Minibinder design against a Terriglobia PfkB domain protein

The binder covers a patch of aromatic and aliphatic side chains, bordered by charged residues and formed from helices, strands and loops of the target, a carbohydrate kinase PfkB domain-containing protein from Terriglobia. Nothing here comes from the bench: all structures and effects on binding are computed.

Target sequence, possibly one domain of the protein: MISGARLLHIDGHDTPAVARAAEIARAHGIPVTVDVDTVYHGFDRVLPNIDYLITSSEFPPQWTNERDPFRALIMIQQEFGMKVAAMTLGAFGAIARMDGEFVYSPAFVVDCVDTTGAGDVFHGAFCYSILEGLKLRDALDFSNAMAALNCMEIGARGGIRDAAAARDLIATGQRRSKRDFVQRASS

Starting minibinder, 65 residues: MSDLLKFIESYNKSKGIPINPYWFYSLQSALERGILTDEDIEDAFAAEFNISYEELEKLKEEFKQ

Predicted structure:
């Protein structure tokens, strides 16, 4: 999943322990990523100490009681100040907000056989991308490509050894949308 | 909600697929913001259900009544 003490990855289970771990990581300058798809009790203690929030599209509206998940994502990022607030859009890919702008990474069109583990593969690939220093769009593209490769095989086979295939897919693959989204709520 | 999303919701119901309102909210918002087009959503829907473009247009016409 992630290498060494250079990054802390959190999924929301055992919220008191997770909140403490995030506080310690921030105090030591260790970046913190969060994978969450539901509202956990006490998660308001976790959110102030994370750098990368990656959610399902259901989490932001459930947290904020705002139906529009894009508006809800803005509200969460404004409240807690994380560097990147992102949500997955299923078959359409992922969208993230950083520096007041939305960045859209369309999913890749593949012959999907088995979606099992695609979310875990996406999050692992994103953590890898952050550790490699990729810019946000490149990190999302890599994560989408790795998840797409996972969906083409029975059983999860994600990880570093598929990185060359992911780069090929990014270079030559068909995207679900050709939109080059420029965020509409910037500045 | 857009006519396309109303059709998809109705189609999912007819197939016994549970309706997730947050999913439809996100698709509606993506359409309003120009992140996705009707074509993007139709292509994904057609692929999911293995439906030809011709069959999709027929189903959409039947939904309009």
């Amino acid at each position: 999943m992630i290498s060494g003490a250079r990054l802390l990855h959190i999924d929301g289970h055992d919220t008191p322990a997770v909140a403490r771990a995030a506080e310690i990581a921030r105090a030591h300058g260790i970046p913190v990523t969060v994978d969450v798809d539901t509202v956990y009790h006490g998660f308001d203690r976790v959110l102030p100490n994370i750098d990368y929030l990656i959610t399902s599209s259901e989490f932001p509206p459930q947290w904020t009681n705002e139906r529009d998940p894009f508006r809800a994502l803005i509200m969460i990022q404004q409240e807690f100040g994380m560097k990147v607030a992102a949500m997955t859009l299923g078959a359409f890919g992922a969208i993230a907000r950083m520096d007041g702008e939305f960045v859209y990474s369309p999913a890749f069109v593949v012959d999907c056989v088995d979606t099992t583990g695609a979310g875990d593969v996406f999050h692992g690939a994103f953590c890898y991308s952050i550790l490699e220093g990729l810019k946000l769009r490149d990190a999302l593209d890599f994560s989408n490509a790795m998840a797409a490769l996972n969906c083409m095989e029975i059983g999860a086979r994600g990880g570093i050894r598929d990185a060359a295939a992911a780069r090929d897919l990014i270079a030559t693959g068909q995207r679900r949308s050709k939109r080059d989204f420029v965020q509409r709520a910037s500045s | 909600m857009s006519d396309l999303l109303k059709f998809i919701e109705s189609y999912n119901k007819s197939k016994g697929i549970p309706i997730n309102p947050y999913w439809f909210y996100s698709l509606q918002s993506a359409l309003e913001r120009g992140i996705l087009t009707d074509e993007d959503i139709e292509d994904a829907f057609a692929a999911e259900f293995n439906i030809s473009y011709e069959e999709l247009e027929k189903l959409k016409e039947e939904f309009k009544q």

Along the binder's second helix, Tyr22 lies against target Glu58, Pro61 and Gln62, Trp23 and Leu27 meet target Phe92, and Ser29 and Arg33 engage target Asp68 and Phe70. The following loop places Ile35 among hydrophobic target residues, and the third helix brings Ile41 and Ala44 onto Phe92. Every target residue named here is numbered 57 or higher, and lower numbers belong to the binder. Each variant is made from and compared with the incumbent, the best design so far.

1. Tyr25 to His, Ile35 to Val and Ile41 to Val together are predicted to impair binding severely. In the incumbent, Tyr25 rests on target Arg67, Ile35 fits among Phe70, Ile95, Tyr104 and Phe181, and Ile41 touches Phe92. The variant cannot be placed reliably, so its contacts are unknown. All three side chains shrink, which suggests a loss of packing.

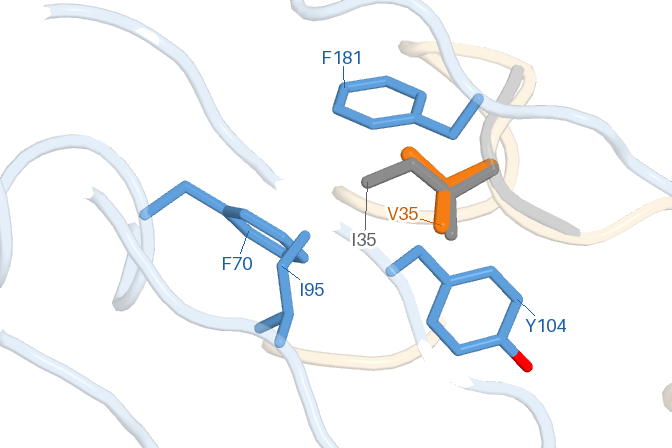
Ile35 to Val, overlaid on the incumbent's pose, with the old side chain gray, the new one orange, and target Phe70, Ile95, Tyr104 and Phe181 blue. Here and below, any dashes link polar atoms that lie close in one sampled model; some don't hold up in repeat predictions, and the text doesn't count them.

2. Asp40 to Gln with Ala44 to Ile, both in the third helix, is predicted to diminish binding greatly. Asp40 hydrogen bonds to target Ser177, and Ala44 sits against Phe92 and Arg176. No dependable pose emerges for the variant. A branched isoleucine may crowd a space suited to a methyl group, though the glutamine could also be responsible.

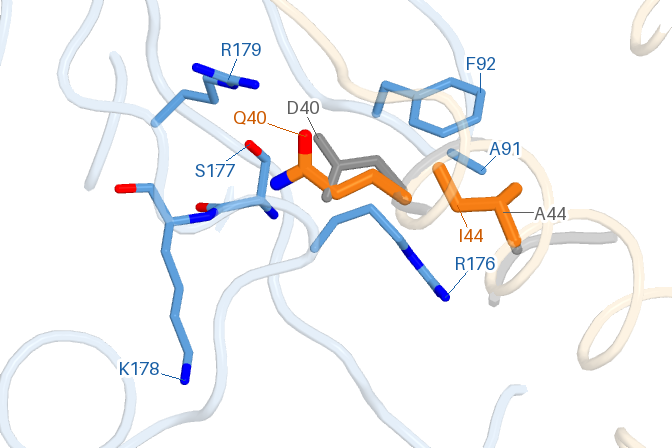
Asp40 to Gln and Ala44 to Ile, overlaid on the incumbent's pose near target Phe92, Arg176 and Ser177.

3. In the second helix, Ser26 to Tyr and Arg33 to Leu are predicted to impair binding sharply. Ser26 only grazes target Ser57, Pro69 and Phe70, while Arg33 forms a salt bridge with Asp68 and lies on Phe70. Leucine cannot keep that bridge, and tyrosine may be too large for its site, but the variant's placement is too uncertain to check.

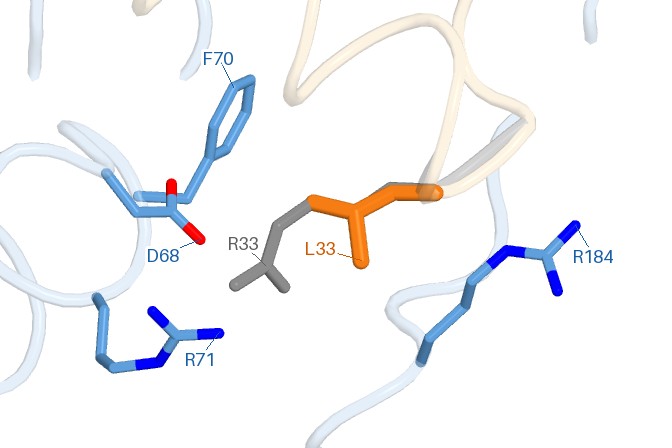
Arg33 to Leu, superimposed on the incumbent's pose beside target Asp68, Phe70, Arg71 and Arg184.

4. Pairing Ser26 to Leu with Ile35 to His is predicted to diminish binding, though less drastically than the preceding variants. The new contacts are unresolved. Histidine brings a polar ring to the loop position that meets target Phe70, Ile95 and Tyr104, plausibly a poor match, and leucine adds bulk close to Pro69.

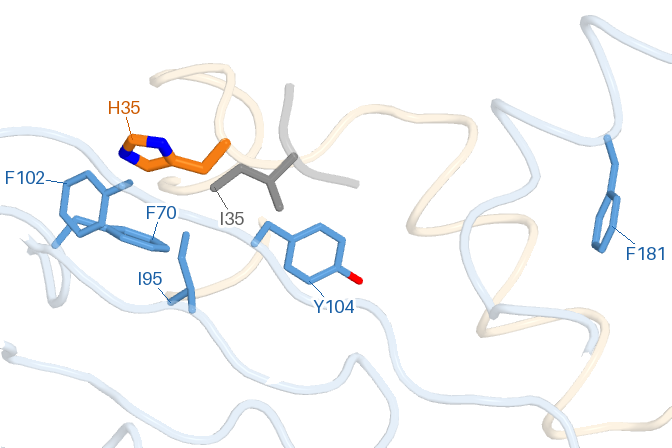
Ile35 to His, with target Phe70, Ile95, Phe102, Tyr104 and Phe181.

5. The replacements Arg33 to Met and Ile35 to Val are predicted to impair binding heavily, and the complex has no trustworthy arrangement. Both original residues touch target Phe70. Methionine keeps a long, flexible chain but lacks the charge that pairs with Asp68, while valine takes a carbon out of the loop's hydrophobic contact. Either loss could matter.

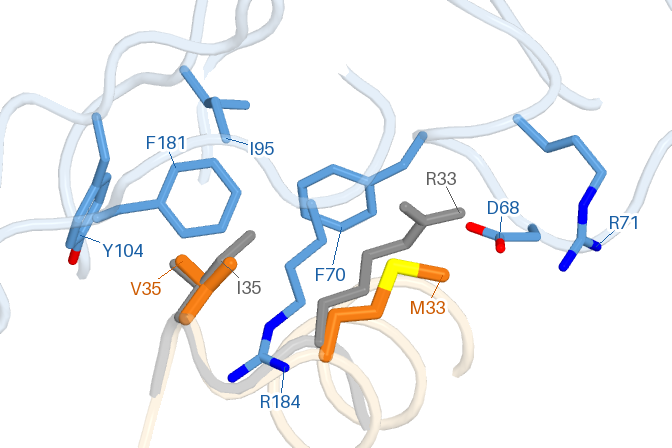
Ile35 to Val and Arg33 to Met, laid over the incumbent's pose with target Asp68, Phe70, Ile95 and Tyr104.

6. Changing Tyr25 to Ala and Asp40 to Tyr is predicted to diminish binding steeply. Alanine removes the ring that lies along target Arg67, and tyrosine puts a bulky ring where a small carboxylate accepts a hydrogen bond from Ser177. Without a credible pose, lost packing and new crowding both remain possible causes.

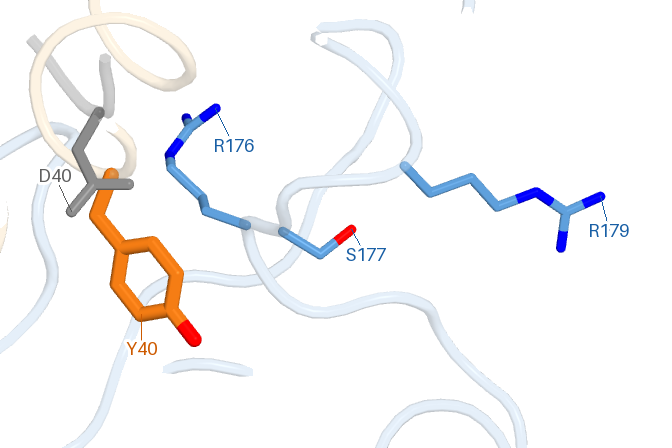
Asp40 to Tyr beside target Arg176, Ser177 and Arg179.

7. Ser26 to Leu, this time with Ile41 to Lys, is predicted to impair binding greatly. The binder finds no settled position. Ile41 belongs to the nonpolar group around target Phe92, where burying a lysine's charge is likely to be costly. Leucine at position 26 has now appeared in two losing variants, but never alone.

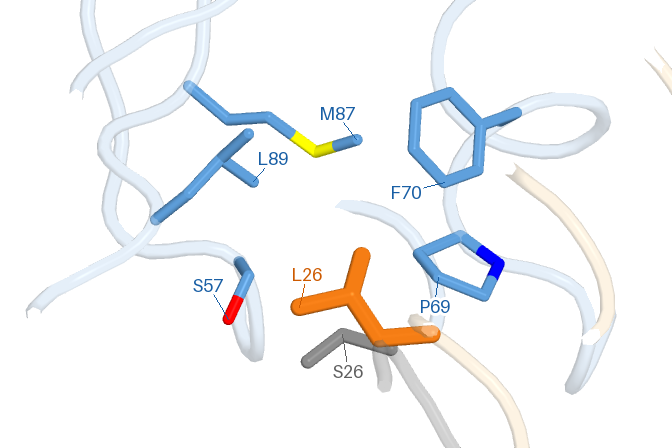
Ser26 to Leu among target Ser57, Pro69, Phe70, Met87 and Leu89.

8. Together, Leu36 to Tyr and Asp40 to Glu are predicted to diminish binding severely. In the incumbent, Leu36 reaches from the loop to target Phe92. Tyrosine may not fit there, and glutamate, though it keeps the charge, may overshoot the hydrogen bond to Ser177. The modelled complex is too doubtful to distinguish these explanations.

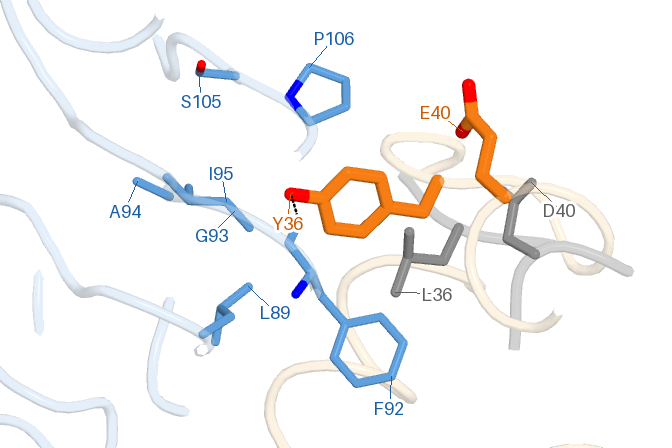
Leu36 to Tyr and Asp40 to Glu, with target Leu89, Phe92, Ile95 and nearby residues.

9. Ser29 to Tyr, Arg33 to Thr and Gly34 to Asp are predicted to impair binding by a wide margin. Ser29 and Arg33 supply the hydrogen bond and salt bridge to target Asp68, and the backbone of loop residue Gly34 hydrogen bonds to Arg179. No reliable geometry results. The variant probably gives up the hold on Asp68, and losing glycine may also strain the turn out of the helix.

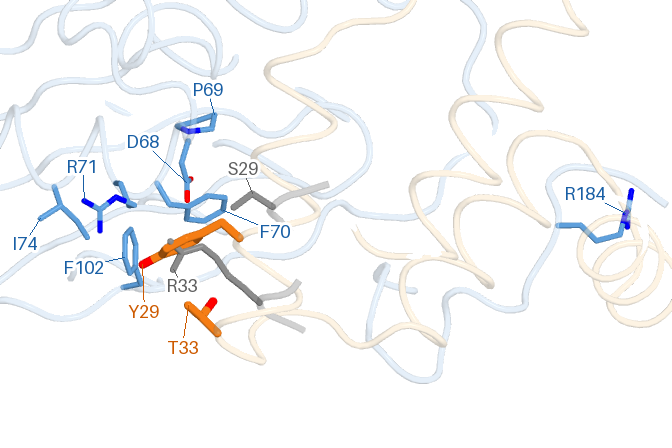
Ser29 to Tyr and Arg33 to Thr near target Asp68, Pro69, Phe70 and Arg71.

10. Ser26 to Ala, Asp40 to Ile and Glu48 to Asp are predicted to improve binding, and all three pass into the new incumbent. Ala26 keeps the serine's light contacts and also brushes target Leu89. Ile40 loses the hydrogen bond to Ser177 but still rests against it and reaches Phe92. Position 48, in the third helix, has no lasting contact before or after. Added nonpolar contact and alanine's preference for helices are both plausible contributors.

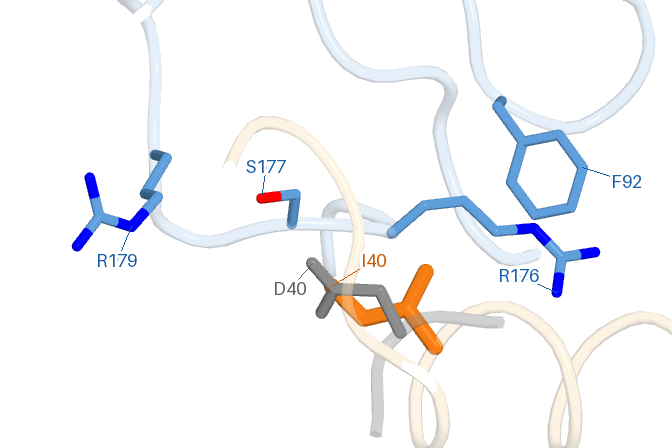
Asp40 to Ile, with target Phe92, Arg176, Ser177 and Arg179.

11. Introducing Tyr22 to Arg and Tyr25 to Arg is predicted to diminish binding sharply. In the incumbent, Tyr22 covers target Glu58, Pro61 and Gln62, and Tyr25 both leans on and hydrogen bonds to Arg67. The variant's pose is undetermined. It loses two aromatic faces from the second helix, and the added positive charge may repel Arg67.

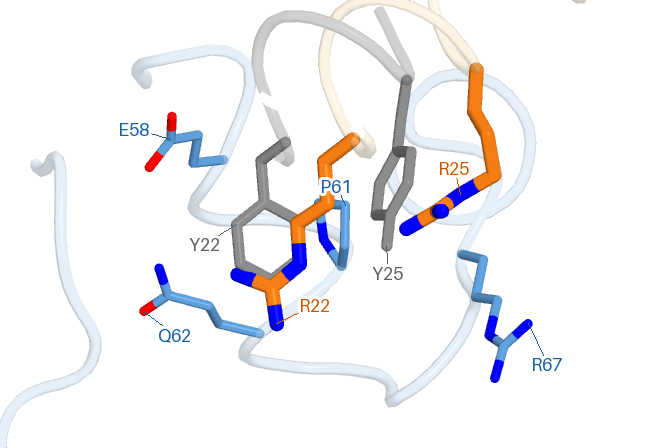
Tyr22 to Arg and Tyr25 to Arg beside target Glu58, Pro61, Gln62 and Arg67.

12. Tyr25 to Asp, with the reversion Ile40 to Asp, is predicted to boost binding, and this variant becomes the incumbent. Asp25 exchanges the tyrosine's contacts with target Arg67 for a salt bridge. Asp40 leaves Phe92 and recovers its hydrogen bond to Ser177, while binder Trp23 gains contact with target Gly90. Charge pairing is an attractive explanation, although the replacements are not tested separately. The earlier gain evidently does not make Ile40 indispensable.

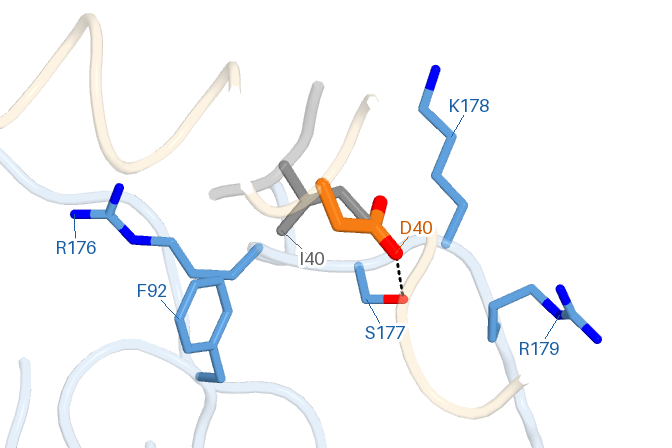
Ile40 to Asp near target Phe92, Arg176, Ser177, Lys178 and Arg179.

13. The combination of Asn20 to Ser, Arg33 to Asn and Ala47 to Ile is predicted to impair binding strongly. Ser20, in the loop before the second helix, preserves the hydrogen bond to target Glu58. In the third helix, Ile47 meets Val109 where alanine only skimmed Arg176, and binder Asp48 gains a salt bridge to Arg176. Asn33, however, loses the bridge to Asp68 and makes only glancing contact with Phe70, Phe181 and Gln183. That loss is the likeliest cause.

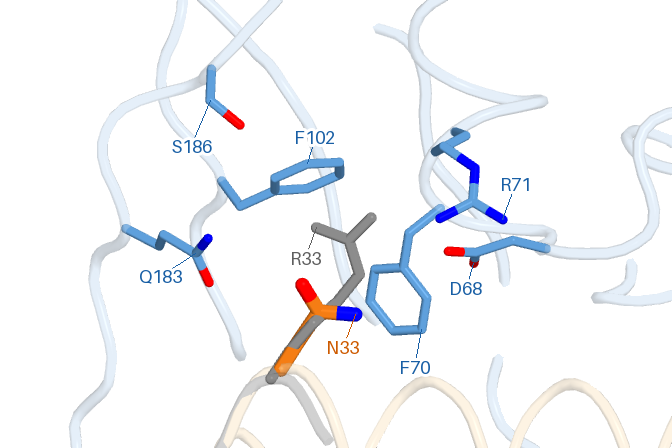
Arg33 to Asn, with target Asp68, Phe70, Arg71, Phe102 and Gln183.

14. Arg33 to Pro plus Leu36 to Ile is predicted to diminish binding drastically, leaving no convincing pose. Proline removes the charge facing target Asp68 and may distort the end of the second helix. Leu36 touches Phe92 and Tyr104 in the incumbent, and moving its branch point toward the backbone could disturb that fit.

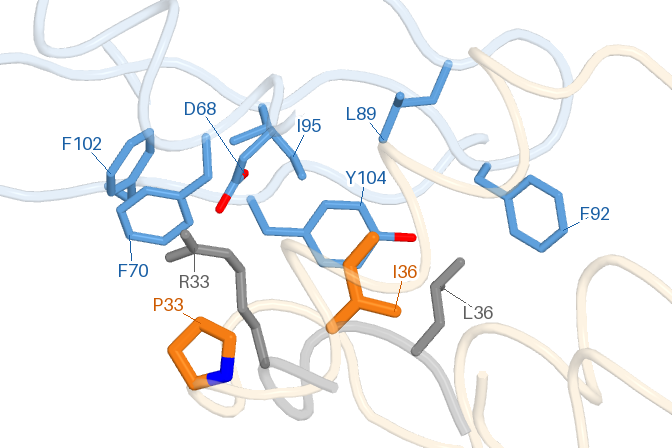
Arg33 to Pro and Leu36 to Ile among target Asp68, Phe70, Phe92 and Tyr104.

15. Pro21 to Lys and Leu36 to Met are predicted to improve binding, and both are carried forward. Met36 lies against target Ile95 and Tyr104, where leucine met Phe92 and Tyr104, and the binder shifts on the surface. Its Tyr22 now reaches Ser57, Trp23 hydrogen bonds to the Leu89 backbone, and Asp25 rests on Pro69. Binder Trp23, Ala30 and Gly34 lose their respective contacts with Gly90, Phe70 and Arg179. Flexible methionine may permit this seating. Neither residue at position 21 holds a steady contact, but removing proline early in the second helix could act indirectly.

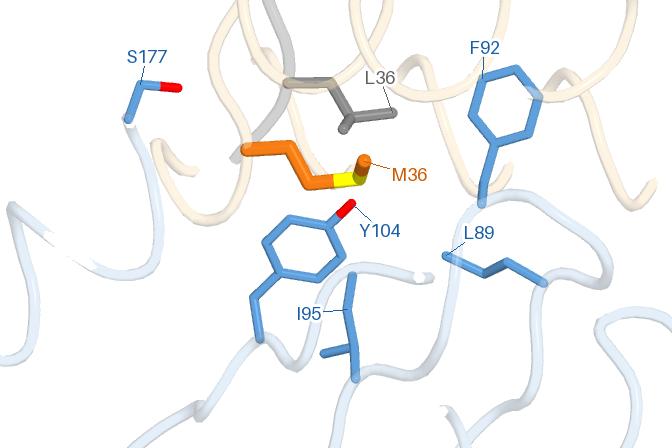
Leu36 to Met, with target Leu89, Phe92, Ile95, Tyr104 and Ser177.

16. Combining Asp25 to Pro with Ala44 to Val is predicted to impair binding severely. Pro25 still meets target Pro69, and Val44 keeps Phe92 while adding Ala91 and Arg176, including a hydrogen bond between its backbone and that of Arg176. Binder Ala30 and Ile35 regain Phe70, and Trp23 regains Gly90, but Trp23 loses its hydrogen bond to Leu89 and Asp48 leaves Ala91. These contacts do not readily explain so large a drop. Proline within a helix, or crowding by valine, may be the cause.

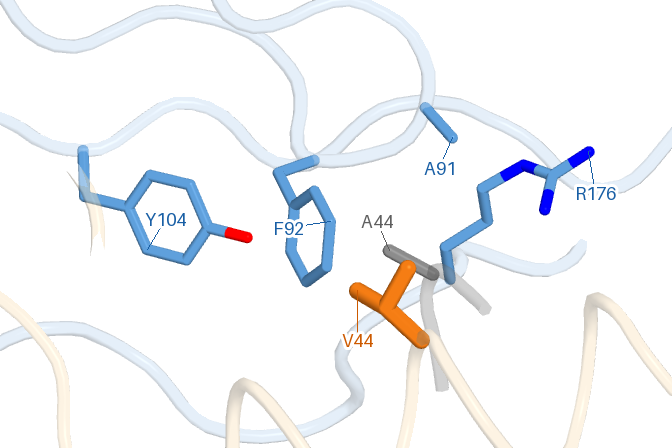
Ala44 to Val beside target Ala91, Phe92, Tyr104 and Arg176.

17. Ile35 to Met, Ala44 to Leu and Phe45 to Leu are predicted to diminish binding greatly. In the incumbent, Ile35 sits on target Ile95 and Phe102, Ala44 lies against Phe92, and neighbouring Phe45 only brushes that ring. The variant cannot be positioned with confidence. Extra bulk at position 44 is again suspect, though the other replacements may disturb the loop's fit or the binder's own packing.

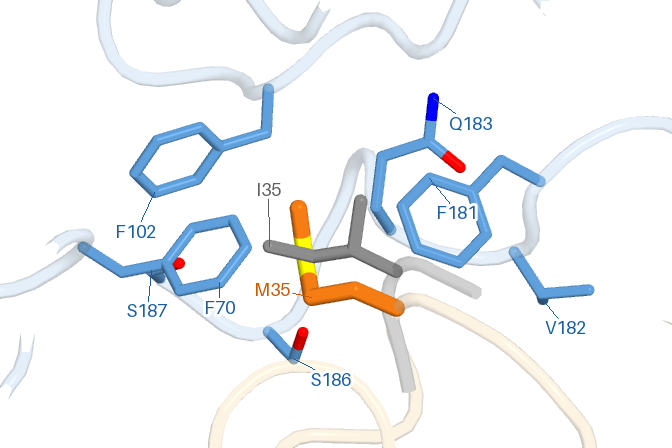
Ile35 to Met near target Phe70, Phe102, Phe181 and Val182.

The best design overall is variant 15, which is predicted to bind far better than the starting design and has a confidently modelled interface. It carries Pro21 to Lys, Tyr25 to Asp, Ser26 to Ala, Leu36 to Met and Glu48 to Asp.

Final sequence: MSDLLKFIESYNKSKGIPINKYWFDALQSALERGIMTDEDIEDAFAADFNISYEELEKLKEEFKQ

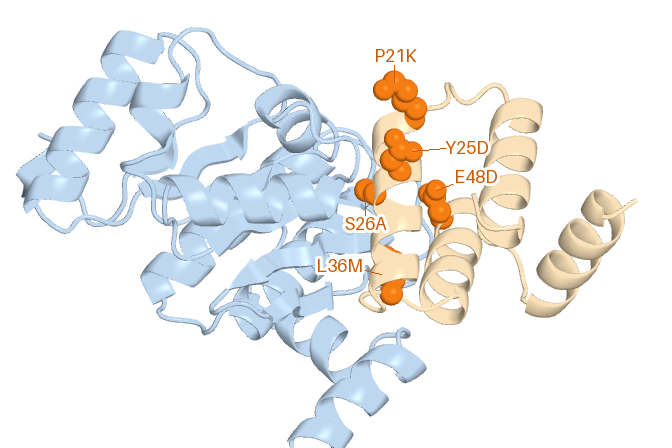
The final complex, with the target pale blue, the binder pale orange, and side chains that differ from the start as orange spheres.

The predictions favor a binder that surrounds target Phe92 with nonpolar side chains, here Trp23, Leu27, Ile41 and a small Ala44, and sets the hydrophobic loop residues Ile35 and Met36 against target Ile95, Phe102 and Tyr104. At the polar edge, they favor a long, positive Arg33 and a small, hydrogen-bonding Ser29 facing target Asp68, with Asn20 and aromatic Tyr22 near target Glu58. Compact Asp25 and Ala26 suit the surface at target Pro69, and the final interface does without the earlier salt bridge to Arg67.

They disfavor removing Arg33, enlarging position 44, placing bulk at 26, replacing the isoleucines at 35 and 41 with the residues tried, and introducing proline at 25 or 33. Every variant combines replacements, so these preferences are inferences, and the roles of Trp23 and Leu27 rest on modelled contacts alone.